# Fitting a helical minibinder to a Deinococcus SCP domain

How can a small helical protein cover exposed aromatic and aliphatic side chains while also satisfying the charged and polar groups around them? That is the chemical problem at this site on an SCP domain-containing protein from Deinococcus.

Target sequence: MTGMSTTRVLGAFALLLLGSASAQSLESQLLARLNDLRVAGVRCPTGTKAPAPRLNYSVTLASAAQQQALYMAATGRITHYGENGSTPKVRAASFGEHATSVTEIIFMGSPGPFERAVTWWLNSAVHCNVFTDARYASAGVSVLTGARGTAFVVVFSSNR

Starting 85-residue binder: MELTPVQQELLDFMIEAYRAQNGGAPPTPEFLEQMREMVHEDEKGGNPGLIQLRQSMADLEDLPLTPEQRAAFDREFERLKNRLR

Backbone model:
Amino acid sequence: MTGMSTTRVLGAFALLLLGSASAQSLESQLLARLNDLRVAGVRCPTGTKAPAPRLNYSVTLASAAQQQALYMAATGRITHYGENGSTPKVRAASFGEHATSVTEIIFMGSPGPFERAVTWWLNSAVHCNVFTDARYASAGVSVLTGARGTAFVVVFSSNR
Amino acid sequence: MELTPVQQELLDFMIEAYRAQNGGAPPTPEFLEQMREMVHEDEKGGNPGLIQLRQSMADLEDLPLTPEQRAAFDREFERLKNRLR
């Protein structure tokens, strides 16, 4: 009567949905976070923003972002005007980006998660309107920690 | 969380800069708590509050402030910078 049931080997399914993203740079994680917000659509202080396409990563724009992040970390200044008064568009052009529209958002803060920069930008009308703008197609990111804080710079460009 | 008097003055500046960006509207309670945490944590840096002061001032860079509004922010910025040194 007692069929000793064959012990079935239940495979160990401790499926480890291990965050394969554990190898991603902080810059890549921040860009992914901004892209999640763009695709979902957000409420900026000026009103609701419709979903926008994901930004493509750009090495050229990342180089421009790094130049500004280094300037901010070295000087403690927080501004869109960099070395010799350069603008985001001028810095991007120096690395070969000649899109019609180039702009940036910046943040500097104490050590901590990049989510503080994201929340700051979401609550700032100027910054929220920039990173949600569907006219931008590409971005580059730099995050640089110096003695006076962590500089976060994101540079955006249009398709043309 | 406790802020020192100068830290509270810094937070007040950050709130006024925020209102200027938002048609006079105050920060949400959640964002205000983040601002308070930033001000409190900056005490650990050795030049307390200057990062947050400069960040808030930078946020005004693109606003179409009147000359009177800009002068008022410039005056308060300099006052706080001297207190935070």
């Amino acid at each position: 009567m007692t069929g000793m049931s064959t012990t079935r080997v239940l495979g160990a399914f401790a499926l480890l949905l291990l965050g394969s993203a554990s190898a991603q740079s902080l810059e890549s994680q921040l860009l992914a976070r901004l892209n999640d917000l763009r695709v979902a659509g957000v409420r900026c202080p000026t009103g609701t923003k419709a979903p926008a396409p994901r930004l493509n990563y750009s090495v050229t724009l990342a180089s421009a972002a790094q130049q500004q992040a280094l300037y901010m970390a070295a000087t403690g200044r927080i501004t869109h005007y960099g070395e010799n008064g350069s603008t985001p568009k001028v810095r991007a052009a120096s690395f070969g980006e000649h899109a019609t529209s180039v702009t940036e958002i910046i943040f500097m803060g104490s050590p901590g998660p990049f989510e503080r920069a994201v929340t700051w930008w979401l609550n700032s009308a100027v910054h929220c309107n920039v990173f949600t703008d569907a006219r931008y197609a590409s971005a580059g990111v730099s995050v640089l920690t110096g003695a006076r804080g962590t500089a976060f710079v994101v540079v955006f460009s249009s398709n043309r | 969380m406790e802020l020192t008097p100068v830290q509270q003055e810094l937070l007040d500046f950050m709130i006024e800069a925020y209102r200027a960006q938002n048609g006079g509207a105050p920060p949400t309670p959640e964002f205000l708590e983040q601002m308070r945490e930033m001000v409190h944590e900056d005490e650990k840096g050795g030049n307390p509050g200057l990062i947050q002061l400069r960040q808030s001032m930078a946020d005004l860079e693109d606003l179409p402030l009147t000359p009177e509004q800009r002068a008022a922010f410039d005056r308060e910025f300099e006052r706080l910078k001297n207190r935070l040194r």

Every structure and outcome here is computed, and none is confirmed by experiment. Each step mutates the parent sequence, meaning the best binder so far, and is compared with it. Mutations are always in the binder.

## Helices 2 and 3 and the nearby loops

Problem: What do Glu41→Lys in helix 2, Ala58→Ile in helix 3 and Leu63→Phe in the following loop do together?

Solution: The variant is far inferior by the score. A salt bridge to target Arg116 becomes a meeting of two positive charges. Ile58 leaves target Ile78 for His80 and His127, Phe63 reaches target Ala125, and binder Glu61 loses target Thr79 and Tyr81. Repulsion and crowding may both contribute.

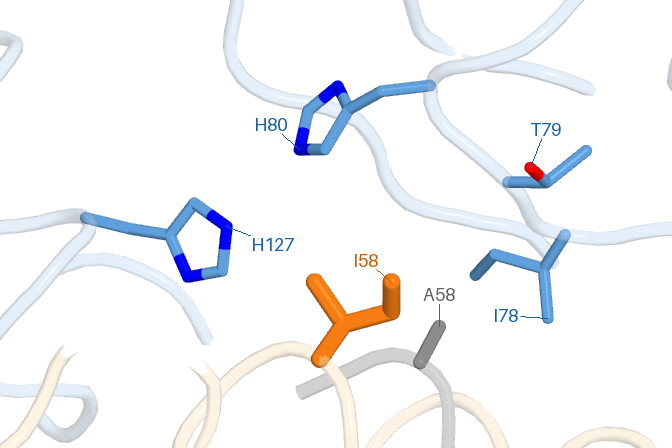
Ala58→Ile beside target Ile78, Thr79, His80 and His127, with the old side chain gray, the new one orange and target residues blue. The close-ups each come from a single predicted structure, whose polar contacts are dashed; the description keeps to bonds found in a majority of the models.

Problem: How does the loop mutation Asn47→Glu fare?

Solution: It is predicted to be harmless, and the parent sequence stays. Asn47 only grazes target Arg148, and glutamate finds no lasting partner. Binder Glu37 loses its salt bridge to target Arg116, apparently at little cost.

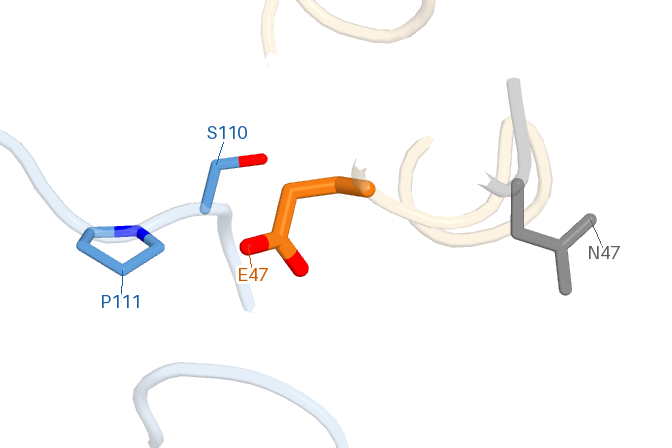
Asn47→Glu near target Ser110 and Pro111, with the old binder overlaid on the new pose.

Problem: What follows from Asn22→Gln in the first loop, Asp42→Pro in helix 2 and Asp59→His in helix 3?

Solution: Together they are predicted to be very harmful. Gln22 adds a hydrogen bond to the backbone of target Asn123, and His59 keeps the contacts with target Trp120 and His127. Pro42 gives up a hydrogen bond to target Ser110, and binder Glu61 again loses target Thr79 and Tyr81. Proline may distort the helix, though this step cannot isolate it.

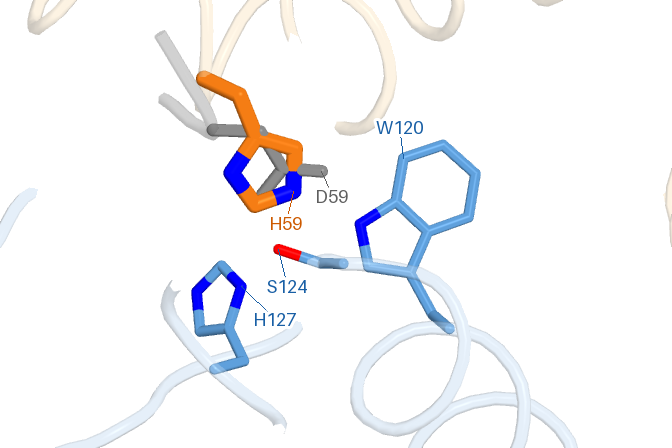
Asp59→His with target Trp120, Ser124 and His127.

Problem: What is the effect of Met38→Lys in helix 2?

Solution: By the score, it is inferior. Methionine rests against target Phe107, Arg116 and Trp120. Lysine keeps both aromatic contacts and bonds to the backbone of target Met108, but leaves Arg116. A flexible, uncharged chain probably suits this partly greasy pocket better.

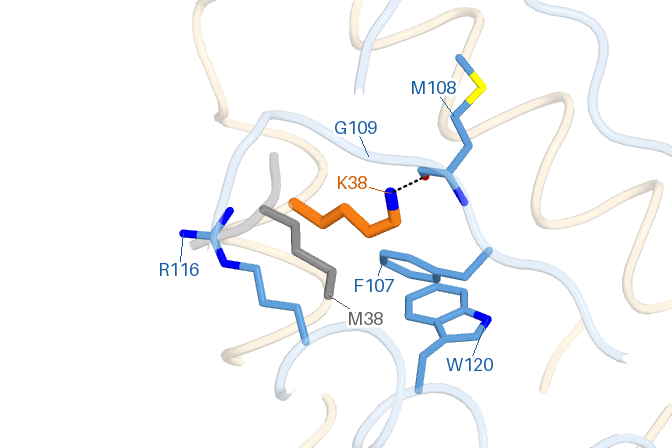
Met38→Lys among target Phe107, Met108, Gly109, Arg116 and Trp120.

Problem: What does Pro48→Gly do in the loop before helix 3?

Solution: It is predicted to be helpful and enters the parent sequence. Neither residue holds a steady contact with the target. Elsewhere, the backbone of binder Glu41 gains a hydrogen bond to target Ser110, while binder Met38 leaves target Phe107. A freer loop may let the helices settle differently.

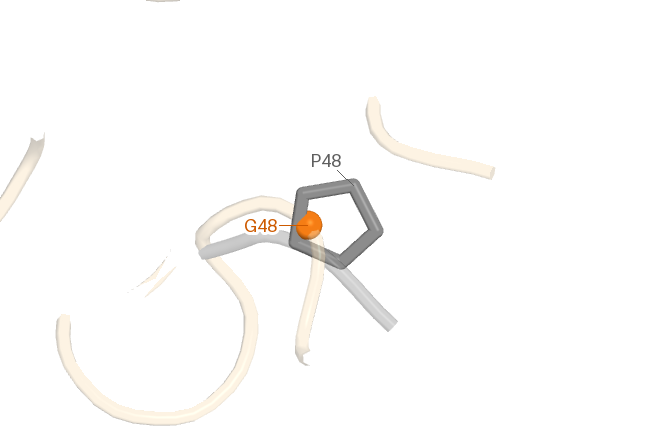
Pro48→Gly, with no target residue near enough to draw.

## The face around target Trp120 and Ile78

Problem: How do Asn22→Leu, Met38→Asp and, in helix 3, Gln52→Ala fare together?

Solution: The result is inferior by the score. Leu22 trades a hydrogen bond to the backbone of target Ala125 for contact with target Pro45. Asp38 forms a salt bridge with target Arg116, but binder Glu41 loses its own. Neither Asp38 nor Ala52 retains contact with target Trp120, so uncovering that ring may be part of the cost.

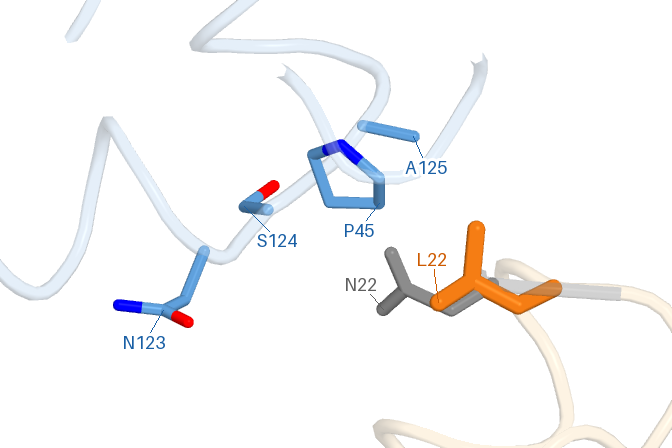
Asn22→Leu near target Pro45, Asn123, Ser124 and Ala125.

Problem: What comes of Phe31→Leu in helix 2 with Arg54→Trp and Asp59→Tyr in helix 3?

Solution: The predicted harm is large, and the binder cannot be placed reliably. In the parent sequence, Phe31 covers target Thr119, Trp120 and Asn123, Arg54 lies against target Ile78, and Asp59 hydrogen-bonds to target Trp120. Without a dependable structure, the cause remains open.

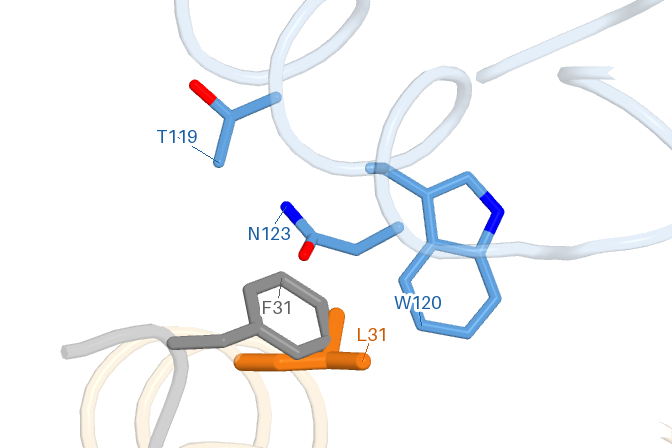
Phe31→Leu with target Thr119, Trp120 and Asn123.

Problem: What about Arg54→Ile alone?

Solution: This mutation is far inferior by the score. Both side chains lie against target Ile78, so the contacts do not explain the drop. Arginine's length or charge may matter to the binder's own structure.

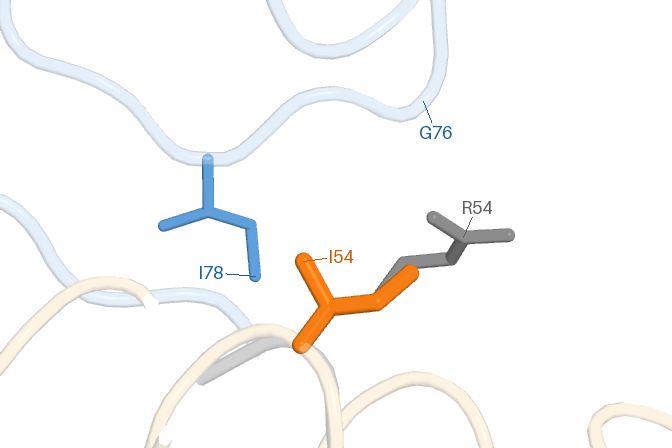
Arg54→Ile beside target Gly76 and Ile78.

Problem: How does Asp59→Gln compare with the parent sequence?

Solution: The two are about level by the score, and Asp59 stays. Glutamine still touches target Trp120 but loses the hydrogen bond to it and the contact with target His127. That bond seems dispensable, or is offset by new packing of binder Met38 on target Phe107 and binder Gln55 on target Met108.

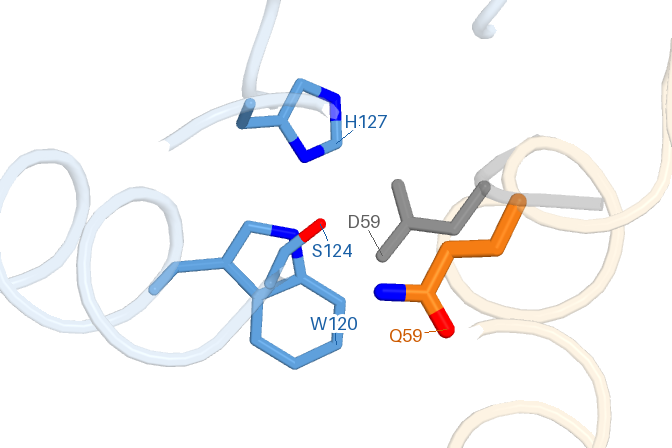
Asp59→Gln with target Trp120, Ser124 and His127.

## The polar edges and helix 3

Problem: What happens with Glu61→Ile at the end of helix 3?

Solution: It is predicted to be very harmful. Glutamate hydrogen-bonds to target Thr79 and the backbone of His80, and leans on Tyr81. Isoleucine cannot make those side-chain bonds and merely brushes this loop, which likely needs a polar partner.

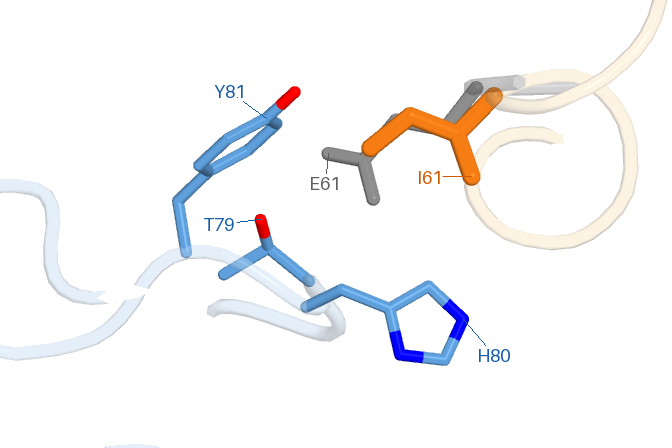
Glu61→Ile at target Thr79, His80 and Tyr81.

Problem: What do Gln21→Glu in helix 1, Gly45→Asn in helix 2 and Ala58→Gly do together?

Solution: The variant is superior by the score, and all three mutations join the parent sequence. Glu21 preserves the hydrogen bond to target Ser124. Asn45 touches and hydrogen-bonds to target Ser110, which the backbone of binder Glu41 releases. Gly58 largely withdraws from target Ile78. The new asparagine contact is a plausible benefit, but the three effects cannot be separated.

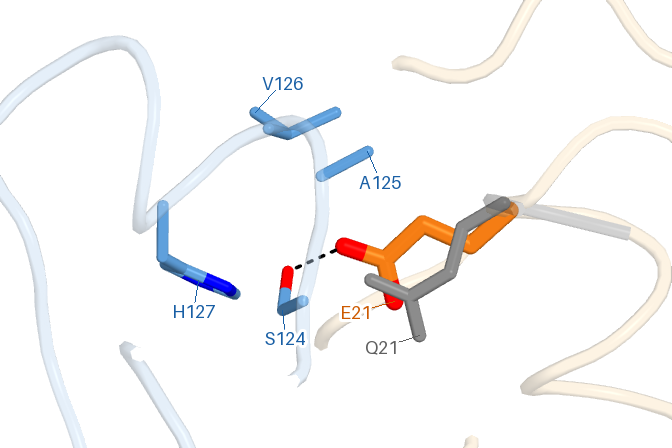
Gln21→Glu near target Ser124, Ala125, Val126 and His127.

Problem: How does Gln55→Val in helix 3 turn out?

Solution: Its predicted effect is strongly harmful. Valine still meets target Phe107 and Trp120 but loses Ile78 and the hydrogen bond to the backbone of Met108. Binder Glu61 and Asp62 also lose bonds to target His80 and Tyr81, respectively. Glutamine's reach and amide appear to anchor the helix.

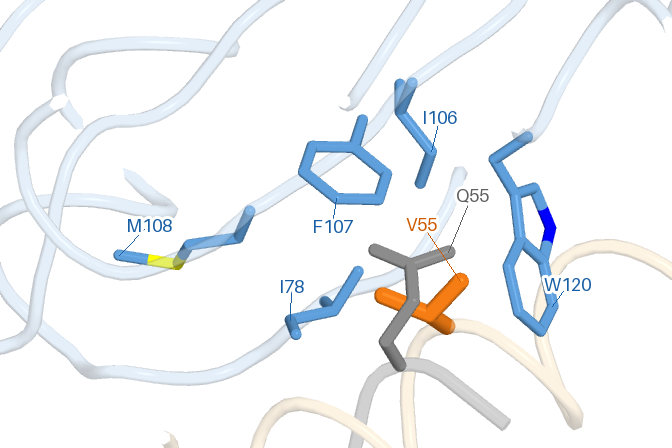
Gln55→Val among target Ile78, Ile106, Phe107, Met108 and Trp120.

## Helices 1 and 2 along the target's helix

Problem: What does Met38→Ile do?

Solution: The score finds it inferior. Isoleucine touches target Arg116 and Trp120 as methionine does, but binder Glu37 loses its salt bridge. The Asn47→Glu step tolerates that same loss, so the rigid, branched shape may be the larger problem.

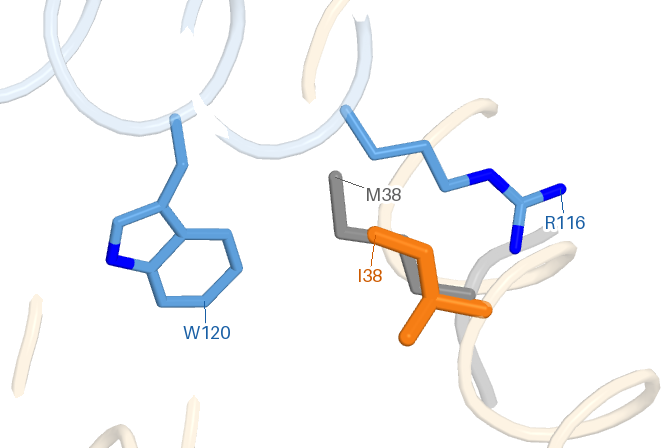
Met38→Ile beside target Arg116 and Trp120.

Problem: What is the effect of Asp42→Gly?

Solution: It is predicted to be harmless but brings no clear gain, so Asp42 stays. In this parent sequence the aspartate only skims target Ser110, leaving little contact for glycine to lose.

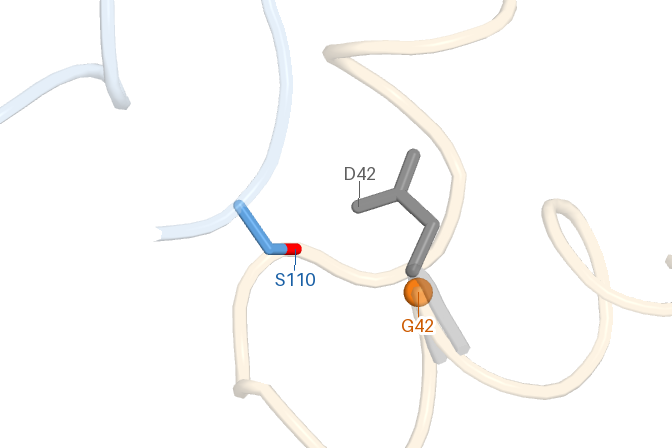
Asp42→Gly near target Ser110.

Problem: What results from Glu37→Tyr, Glu41→Gln and Asn45→Gly, all in helix 2?

Solution: The combination is far inferior by the score. Both salt bridges to target Arg116 give way to faint contacts, and Gly45 drops the hydrogen bond to target Ser110. Leaving the arginine without an acidic partner probably contributes, though neither loss is tested separately here.

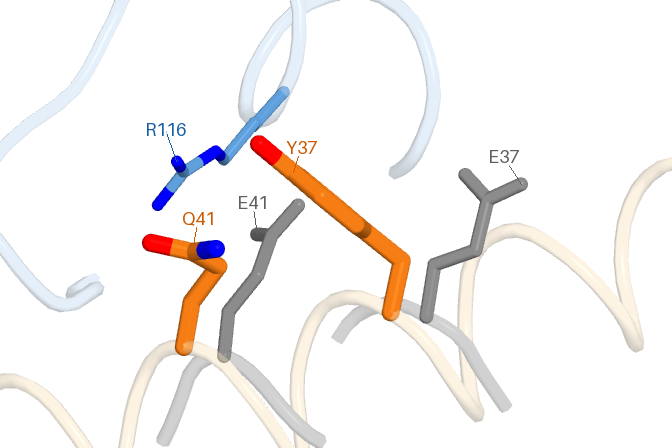
Glu41→Gln and Glu37→Tyr with target Arg116.

Problem: How do Tyr18→Phe and Glu21→Asn in helix 1 fare with Phe31→Met?

Solution: This step is predicted to do substantial harm. Lacking a hydroxyl, Phe18 loses the hydrogen bond to the backbone of target Asn123. The shorter Asn21 no longer bonds to target Ser124, and Met31 keeps target Trp120 and Asn123 but misses Thr119. Any of these losses could matter.

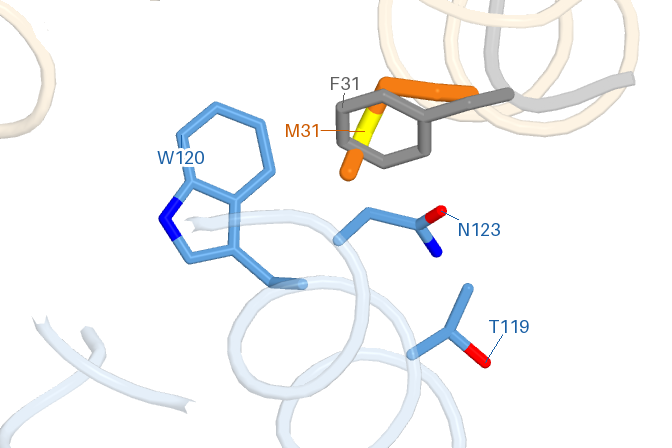
Phe31→Met against target Thr119, Trp120 and Asn123.

## What the target asks of a binder

The best design carries Gln21→Glu, Gly45→Asn, Pro48→Gly and Ala58→Gly. It is superior to the starting binder by the score, and its interface is predicted with confidence.

Final sequence: MELTPVQQELLDFMIEAYRAENGGAPPTPEFLEQMREMVHEDEKNGNGGLIQLRQSMGDLEDLPLTPEQRAAFDREFERLKNRLR

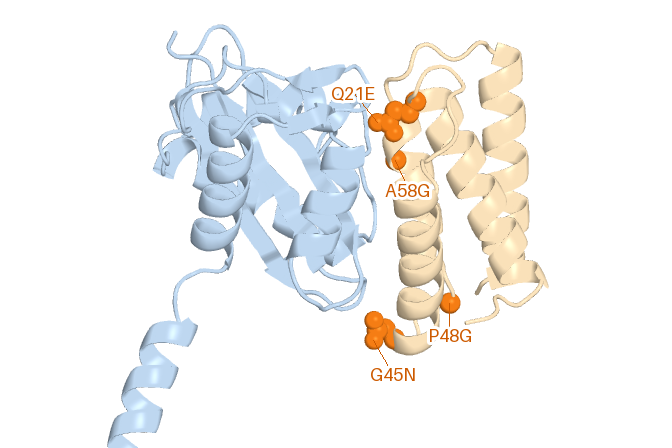
The final complex, with the target pale blue, the binder pale orange and side chains that differ from the start as orange spheres.

The predictions favor surrounding target Trp120 with binder Met14, Phe31, Met38 and Gln55. Single mutations support flexible methionine at binder position 38, a long amide at 55 that reaches the target's Met108 backbone, and glutamate at 61 for the target's Thr79–Tyr81 loop. They also favor Arg54 and Gly48, for less evident reasons. Binder positions 42, 47 and 59 each tolerate some change.

Grouped mutations suggest, less firmly, acidic residues at binder positions 37 and 41 for target Arg116, a small residue at 58, and hydrogen bonds from Tyr18, Glu21 and Asn45 to target Asn123, Ser124 and Ser110, respectively. The predictions argue against positive charge beside target Arg116, and against branched hydrophobic side chains at binder positions 38, 54, 55 and 61.